Binding a VapC family toxin with a minibinder

The target is a type II toxin-antitoxin system VapC family toxin from Aurantimonadaceae.

Target sequence: MRHPSVYLDTNIVIRLIEYRDEEVQAFLRSIHTRDGMVVSSELTPAEALVLPIKERDHELVAHYEDFLSTEVGIVIVPVSRTVLRRCAELRAEFGGRTPDAIHVASAIEPECQYFLTADRRIRAPTTLEMLDIGTLQDWSASP

Starting binder sequence: MTEAEREIAEFEKEAKEEANEAIEVVEEQAENGEITEAQAEKKIKDIYRGFDLRLFNFLYKVLQAANQ

Co-folded model of the target and the binder:
Amino acid sequence: MRHPSVYLDTNIVIRLIEYRDEEVQAFLRSIHTRDGMVVSSELTPAEALVLPIKERDHELVAHYEDFLSTEVGIVIVPVSRTVLRRCAELRAEFGGRTPDAIHVASAIEPECQYFLTADRRIRAPTTLEMLDIGTLQDWSASP
Amino acid sequence: MTEAEREIAEFEKEAKEEANEAIEVVEEQAENGEITEAQAEKKIKDIYRGFDLRLFNFLYKVLQAANQ
């Protein structure tokens, strides 16, 4: 039996850091309590940092970089050739946009069980359980 | 796990107290006119974000050690 592991797309990371979403926080705590992994991608900072950098919000940039480091209990998957090849395979099978497929491929690489997103349009293989942010109540029951 | 739970509770209490103290300093600066209200709101948001990160990291490390 694998430890539970969850992949966070960029929108979820923004909600966690900028909006301090309590349901996301509780969910991630439950993953760690079950000795699971919280995972994202090097694509995540490439997407999340654009506006903070443009607005010269140095403190927010620092918070993102601290959270997206491997020293904070999150695994950051590199956008490798292997990930990009899987991205192409995913798009060939399911369609969709390249950034979304890179996120899905990055979740498959470390064999994540869950993919947490706010975008119901993202398609993925059935071995990856797609969780919508609006359905996290099952995991946030232990404040 | 009981020891881990006590460590988490103690850390959260201390970190929250530190955050509250930092927030009070920011609020005093705004009352004294040293910074604008908008600047104070931003600083307070950053303090809360820092607290969240510290707690997230501490929980991960303590729970990881307890499960070993």

All structures and effects on binding described here are computed predictions, not laboratory measurements.

1. Is the R49P+L59K design a better binder than the starting one? No, it is predicted to be far poorer. Originally, binder Arg49 hydrogen-bonds to the backbone of target Ile17 and Glu18, and binder Leu59 rests against target Arg29. The new design cannot be placed reliably, so its contacts are unknown. Proline probably disturbs the binder's second helix, which carries the interface, and Arg29 may repel the lysine. The starting sequence remains the working design.

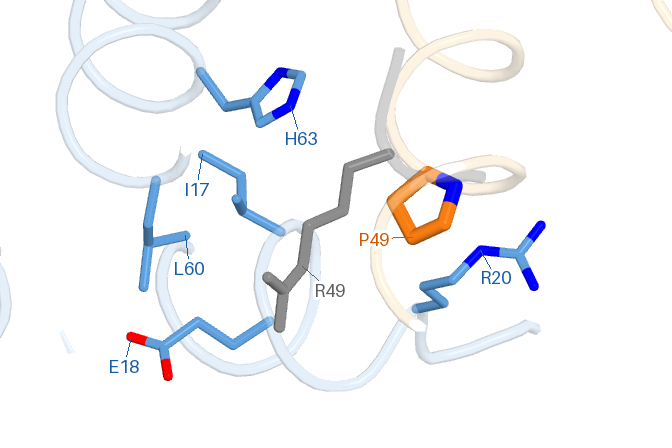
R49P is overlaid on the earlier pose near target Ile17, Glu18 and His63, with the old side chain gray, the new one orange and target residues blue. Here and below, any dashes link polar atoms that lie close in one sampled model; only those that persist from model to model count as bonds in the text.

2. Does R49I+L63Y disrupt association with the target? No, predicted association is greatly promoted. Binder Ile49 gives up arginine's hydrogen bonds but still touches target His63, which gains contacts with binder Asp46 and Leu53. Binder Tyr63 spans target His32 and Thr33, where leucine reached only His32. A compact hydrophobic side chain, a broader ring or both may help. This becomes the working design.

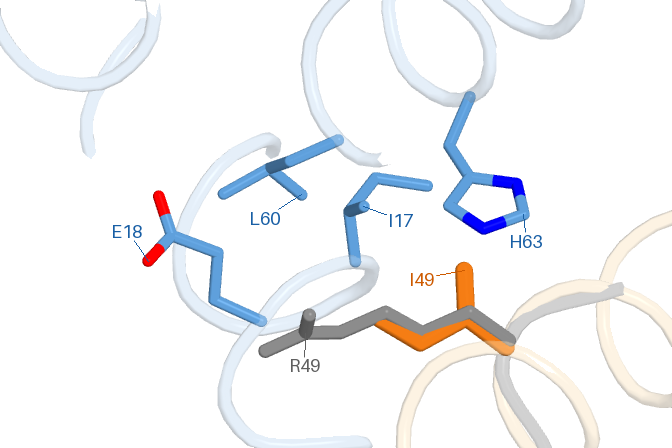
R49I is shown with target Ile17, Glu18, Leu60 and His63.

3. How does Y48T+N67K affect binding? Unfavourably: modelled binding suffers. Binder Lys67 adds a salt bridge to target Asp35, and binder Thr48 keeps tyrosine's contact with target Arg20, but the side chain of binder Asp46 loses its hydrogen bond to target His63. A salt bridge at the helix tip may be worth little. Neither replacement is kept.

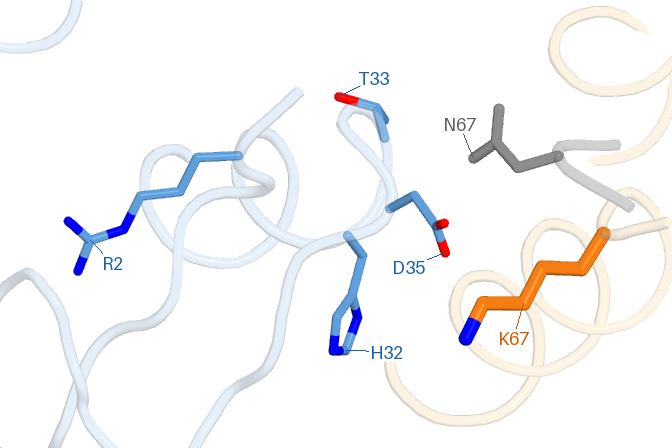
N67K is shown with target His32, Thr33 and Asp35.

4. Does E7M+N57L reduce binding? No, predicted binding holds. Binder position 7, in the first helix, has no lasting target contact before or after, and binder Leu57 lies against target Val72 as asparagine did. Extra hydrophobicity here seems to offer little, and the working design stays.

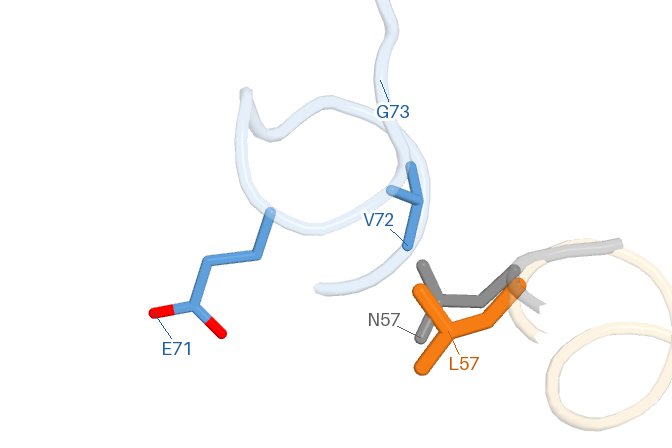
N57L is shown with target Glu71, Val72 and Gly73.

5. What is the net effect of D46N+D52N? A large loss in predicted binding. Binder Asn46 removes a negative charge near target Asp57 and Glu59 but loses the side-chain hydrogen bond to target His63. Binder Asn52 forfeits aspartate's salt bridge to target Arg20 and hydrogen bond to target Gln25, plausibly the heavier cost. Both replacements are dropped.

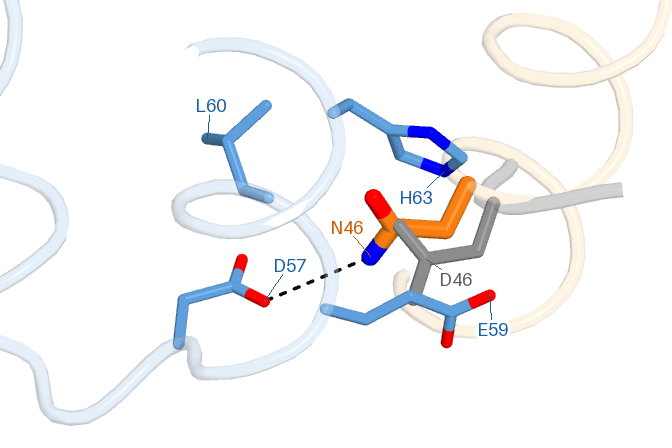
D46N is shown with target Asp57, Glu59 and His63.

6. Does D46S+N57K make the binder weaker? Not weaker, just about equivalent in the prediction. Binder Ser46 sheds aspartate's charge and hydrogen-bonds to target Glu59 and His63. Binder Lys57 adds salt bridges to target Asp66 and Glu71, while binder Phe56 loses touch with target His32. The new polar contacts may only repay the cost of leaving water. The working design is unchanged.

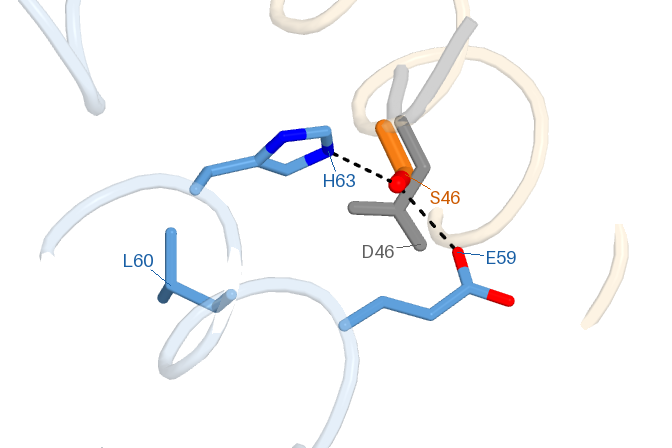
D46S is shown with target Glu59, Leu60 and His63.

7. Does K42R+K45R give a better binder than the working design? No, they are predicted to be on par. The salt bridge to target Asp57 passes from binder position 42 to 45, which looks like an even trade. Binder Glu12 also pairs with target Arg29, without evident benefit. Neither arginine is carried forward.

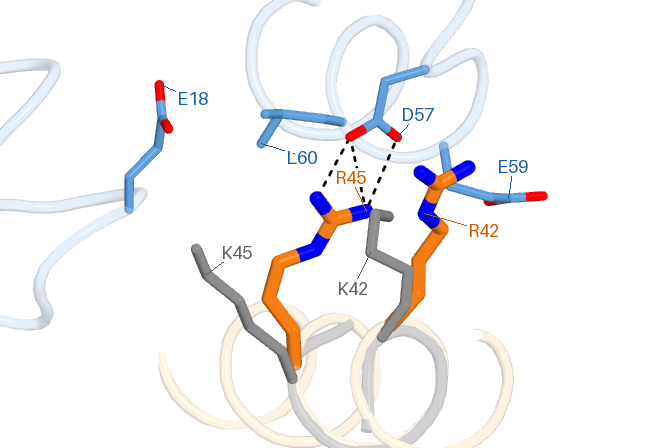
K42R+K45R is shown with target Glu18, Asp57 and Glu59.

8. Does D52E+Y63F disrupt association? Yes, modelled association is severely disrupted. Binder Glu52 retains the links to target Arg20 and Gln25, and binder Phe63 still covers target His32 and Thr33, so the contacts do not explain the loss. The longer acid may fit awkwardly, or tyrosine's hydroxyl may matter. The design is set aside.

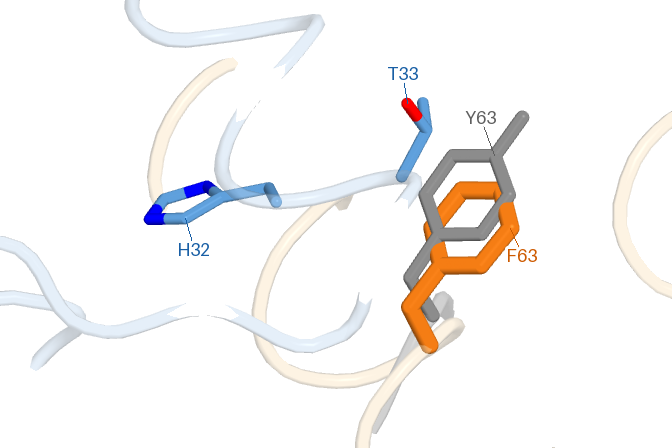
Y63F is shown with target His32 and Thr33.

9. What does N57Y+L59K do to binding? Predicted binding suffers. Binder Tyr57 keeps the contact with target Val72 and adds target Glu71, but binder Lys59 puts a positive charge against target Arg29, where leucine was neutral. Since position 57 has tolerated other replacements, repulsion is the likelier cause. The working design stands.

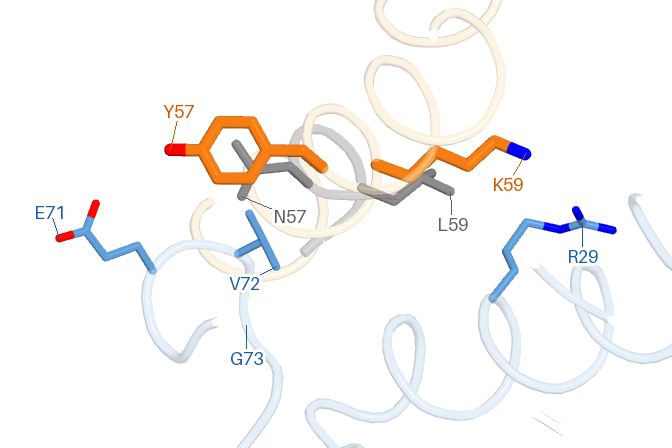
N57Y+L59K is shown with target Arg29, Glu71 and Val72.

10. Does L59K+N67S reduce binding? Yes, it sharply reduces computed binding. Binder Ser67 hydrogen-bonds to target Asp35, which asparagine simply touched, while binder Lys59 again faces target Arg29. The recurring charge clash is the natural suspect, though serine may contribute. Neither replacement is kept.

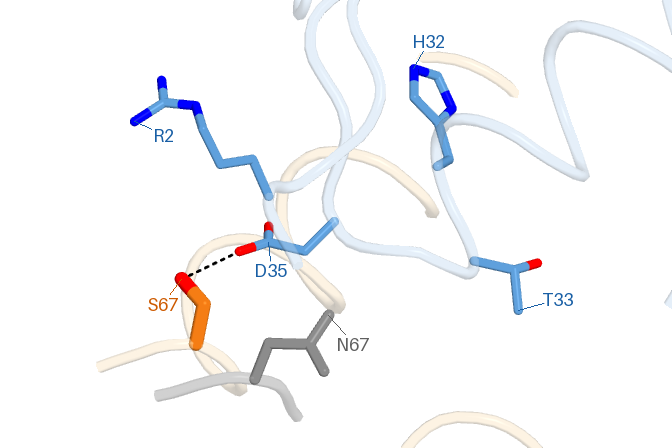
N67S is shown with target His32, Thr33 and Asp35.

11. What is the net result of D52E+Y60T? A large predicted loss. Binder Thr60 trades ring packing against target His32 for a hydrogen bond, and binder Glu52 again keeps aspartate's partners. Both designs containing Glu52 fare badly, suggesting that length matters as well as charge beside target Arg20. This pair is also dropped.

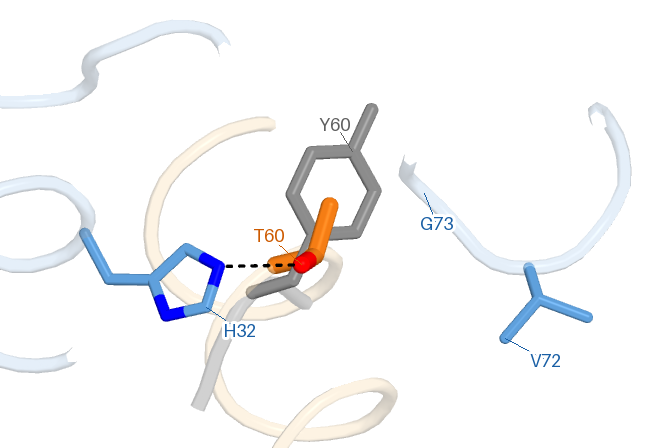
Y60T is shown with target His32, Val72 and Gly73.

12. Does I49V+Y60F weaken the binder? Yes, it is expected to bind more weakly. Binder Val49 still touches target His63 and adds target Arg20, while binder Phe60 keeps tyrosine's contacts with target His32 and Gly73. The side chain of binder Asp46 loses its hydrogen bond to His63, so the smaller valine may alter the local fit. The working design stays.

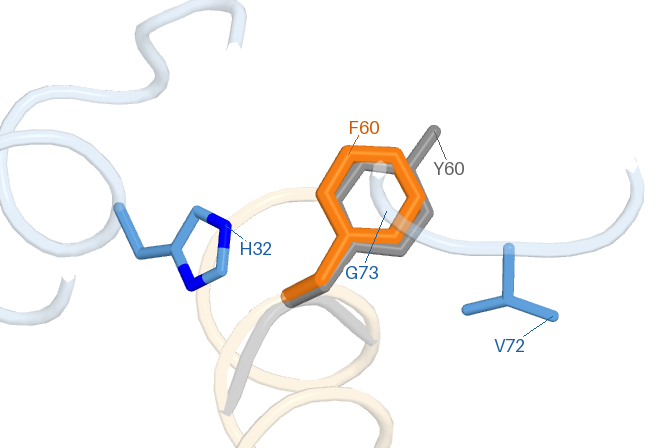
Y60F is shown with target His32, Val72 and Gly73.

13. Is the G50K+Y60F design a better binder? No, it is modelled as on par with the working design. Binder position 50 only grazes target His63 as either residue, and binder Phe60 preserves the ring's contacts. The hydroxyl at 60 thus looks dispensable, which points to valine as the previous design's problem. Neither replacement is adopted.

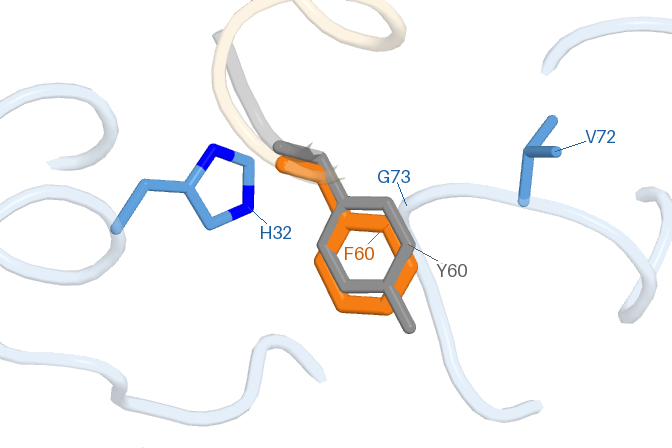
Y60F is shown beside target His32, Val72 and Gly73.

14. Does Y48L+Q64K disrupt association? No, predicted association is promoted. Binder Leu48 lies against target Arg20 as tyrosine did, and binder position 64 still only brushes target Asp35. Elsewhere, binder Glu12 pairs with target Arg29, binder Lys45 hydrogen-bonds to the backbone of target Glu18, and binder Ile49 reaches target Ile17. Leucine may let the helix settle better, although its effect is not isolated. This becomes the working design.

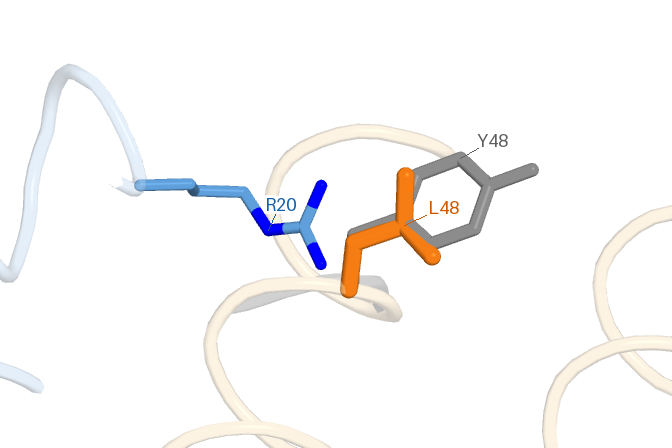
Y48L is shown with target Arg20.

15. How does I8V+Y60A affect binding? Favourably: computed binding improves. Binder position 8, in the first helix, remains only marginally in touch with target Arg29. Binder Ala60 keeps the contact with target His32 and loses that with target Gly73. The contacts do not explain the gain, though alanine's small size and preference for helices could help. Both replacements join the working design.

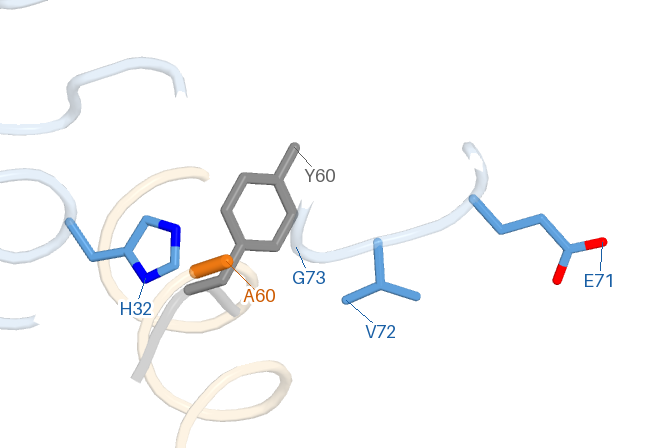
Y60A is shown with target His32, Val72 and Gly73.

16. Does D46A+L59V reduce binding? No, predicted binding holds. Binder Ala46 removes the repulsion from target Asp57 and Glu59 but gives up a side-chain hydrogen bond to target His63, and binder Lys42 loses its salt bridge to Asp57. These effects may cancel. Binder Val59 meets target Arg29 as leucine did. The working design is unchanged.

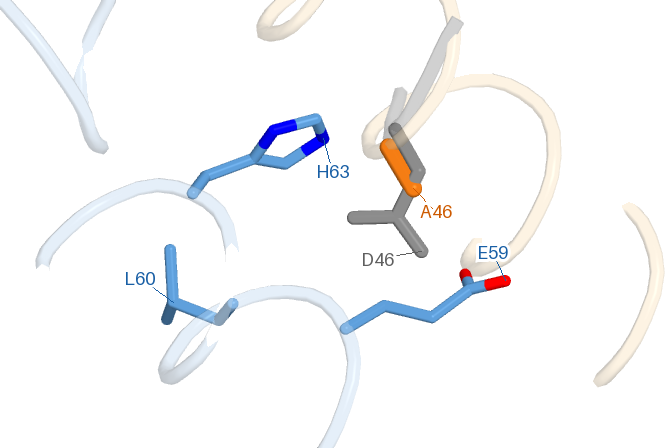
D46A is shown with target Glu59, Leu60 and His63.

The best design overall carries I8V+Y48L+R49I+Y60A+L63Y+Q64K and is predicted to bind far better than the starting one.

Final sequence: MTEAEREVAEFEKEAKEEANEAIEVVEEQAENGEITEAQAEKKIKDILIGFDLRLFNFLAKVYKAANQ

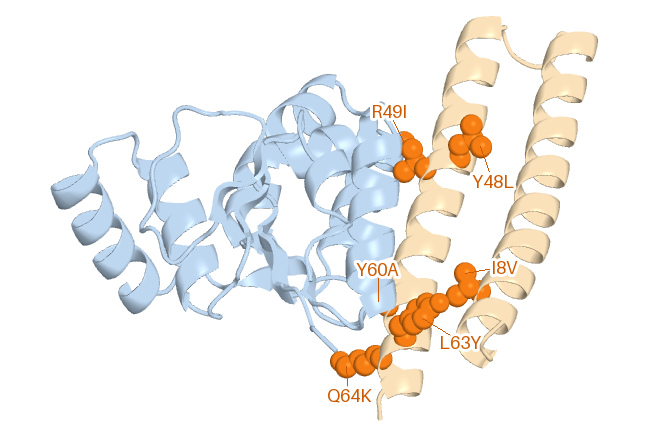
The final complex is shown with the target pale blue, the binder pale orange and side chains that differ from the start as orange spheres.

The predictions favour a largely hydrophobic face on the binder's second helix. Binder Ile49 and Leu53 together cover target Ile17, His63 and Phe67, while binder Phe56 sits among target Leu28, His32, Val38 and Phe67; the case for positions 53 and 56 rests on contacts alone. The favoured binder also has leucine at 48 against target Arg20, with alanine at 60 and tyrosine at 63 against target His32. Its clearest polar preference is aspartate at 52, linking target Arg20 and Gln25, and position 59 suits leucine or valine beside target Arg29.

Binder positions 46 and 57 tolerate varied side chains, and extra salt bridges do not reliably improve predicted binding. Because the replacements come in pairs, individual preferences are inferences, but the predictions argue against proline and probably valine at 49, a neutral or longer side chain at 52, and a positive charge at 59.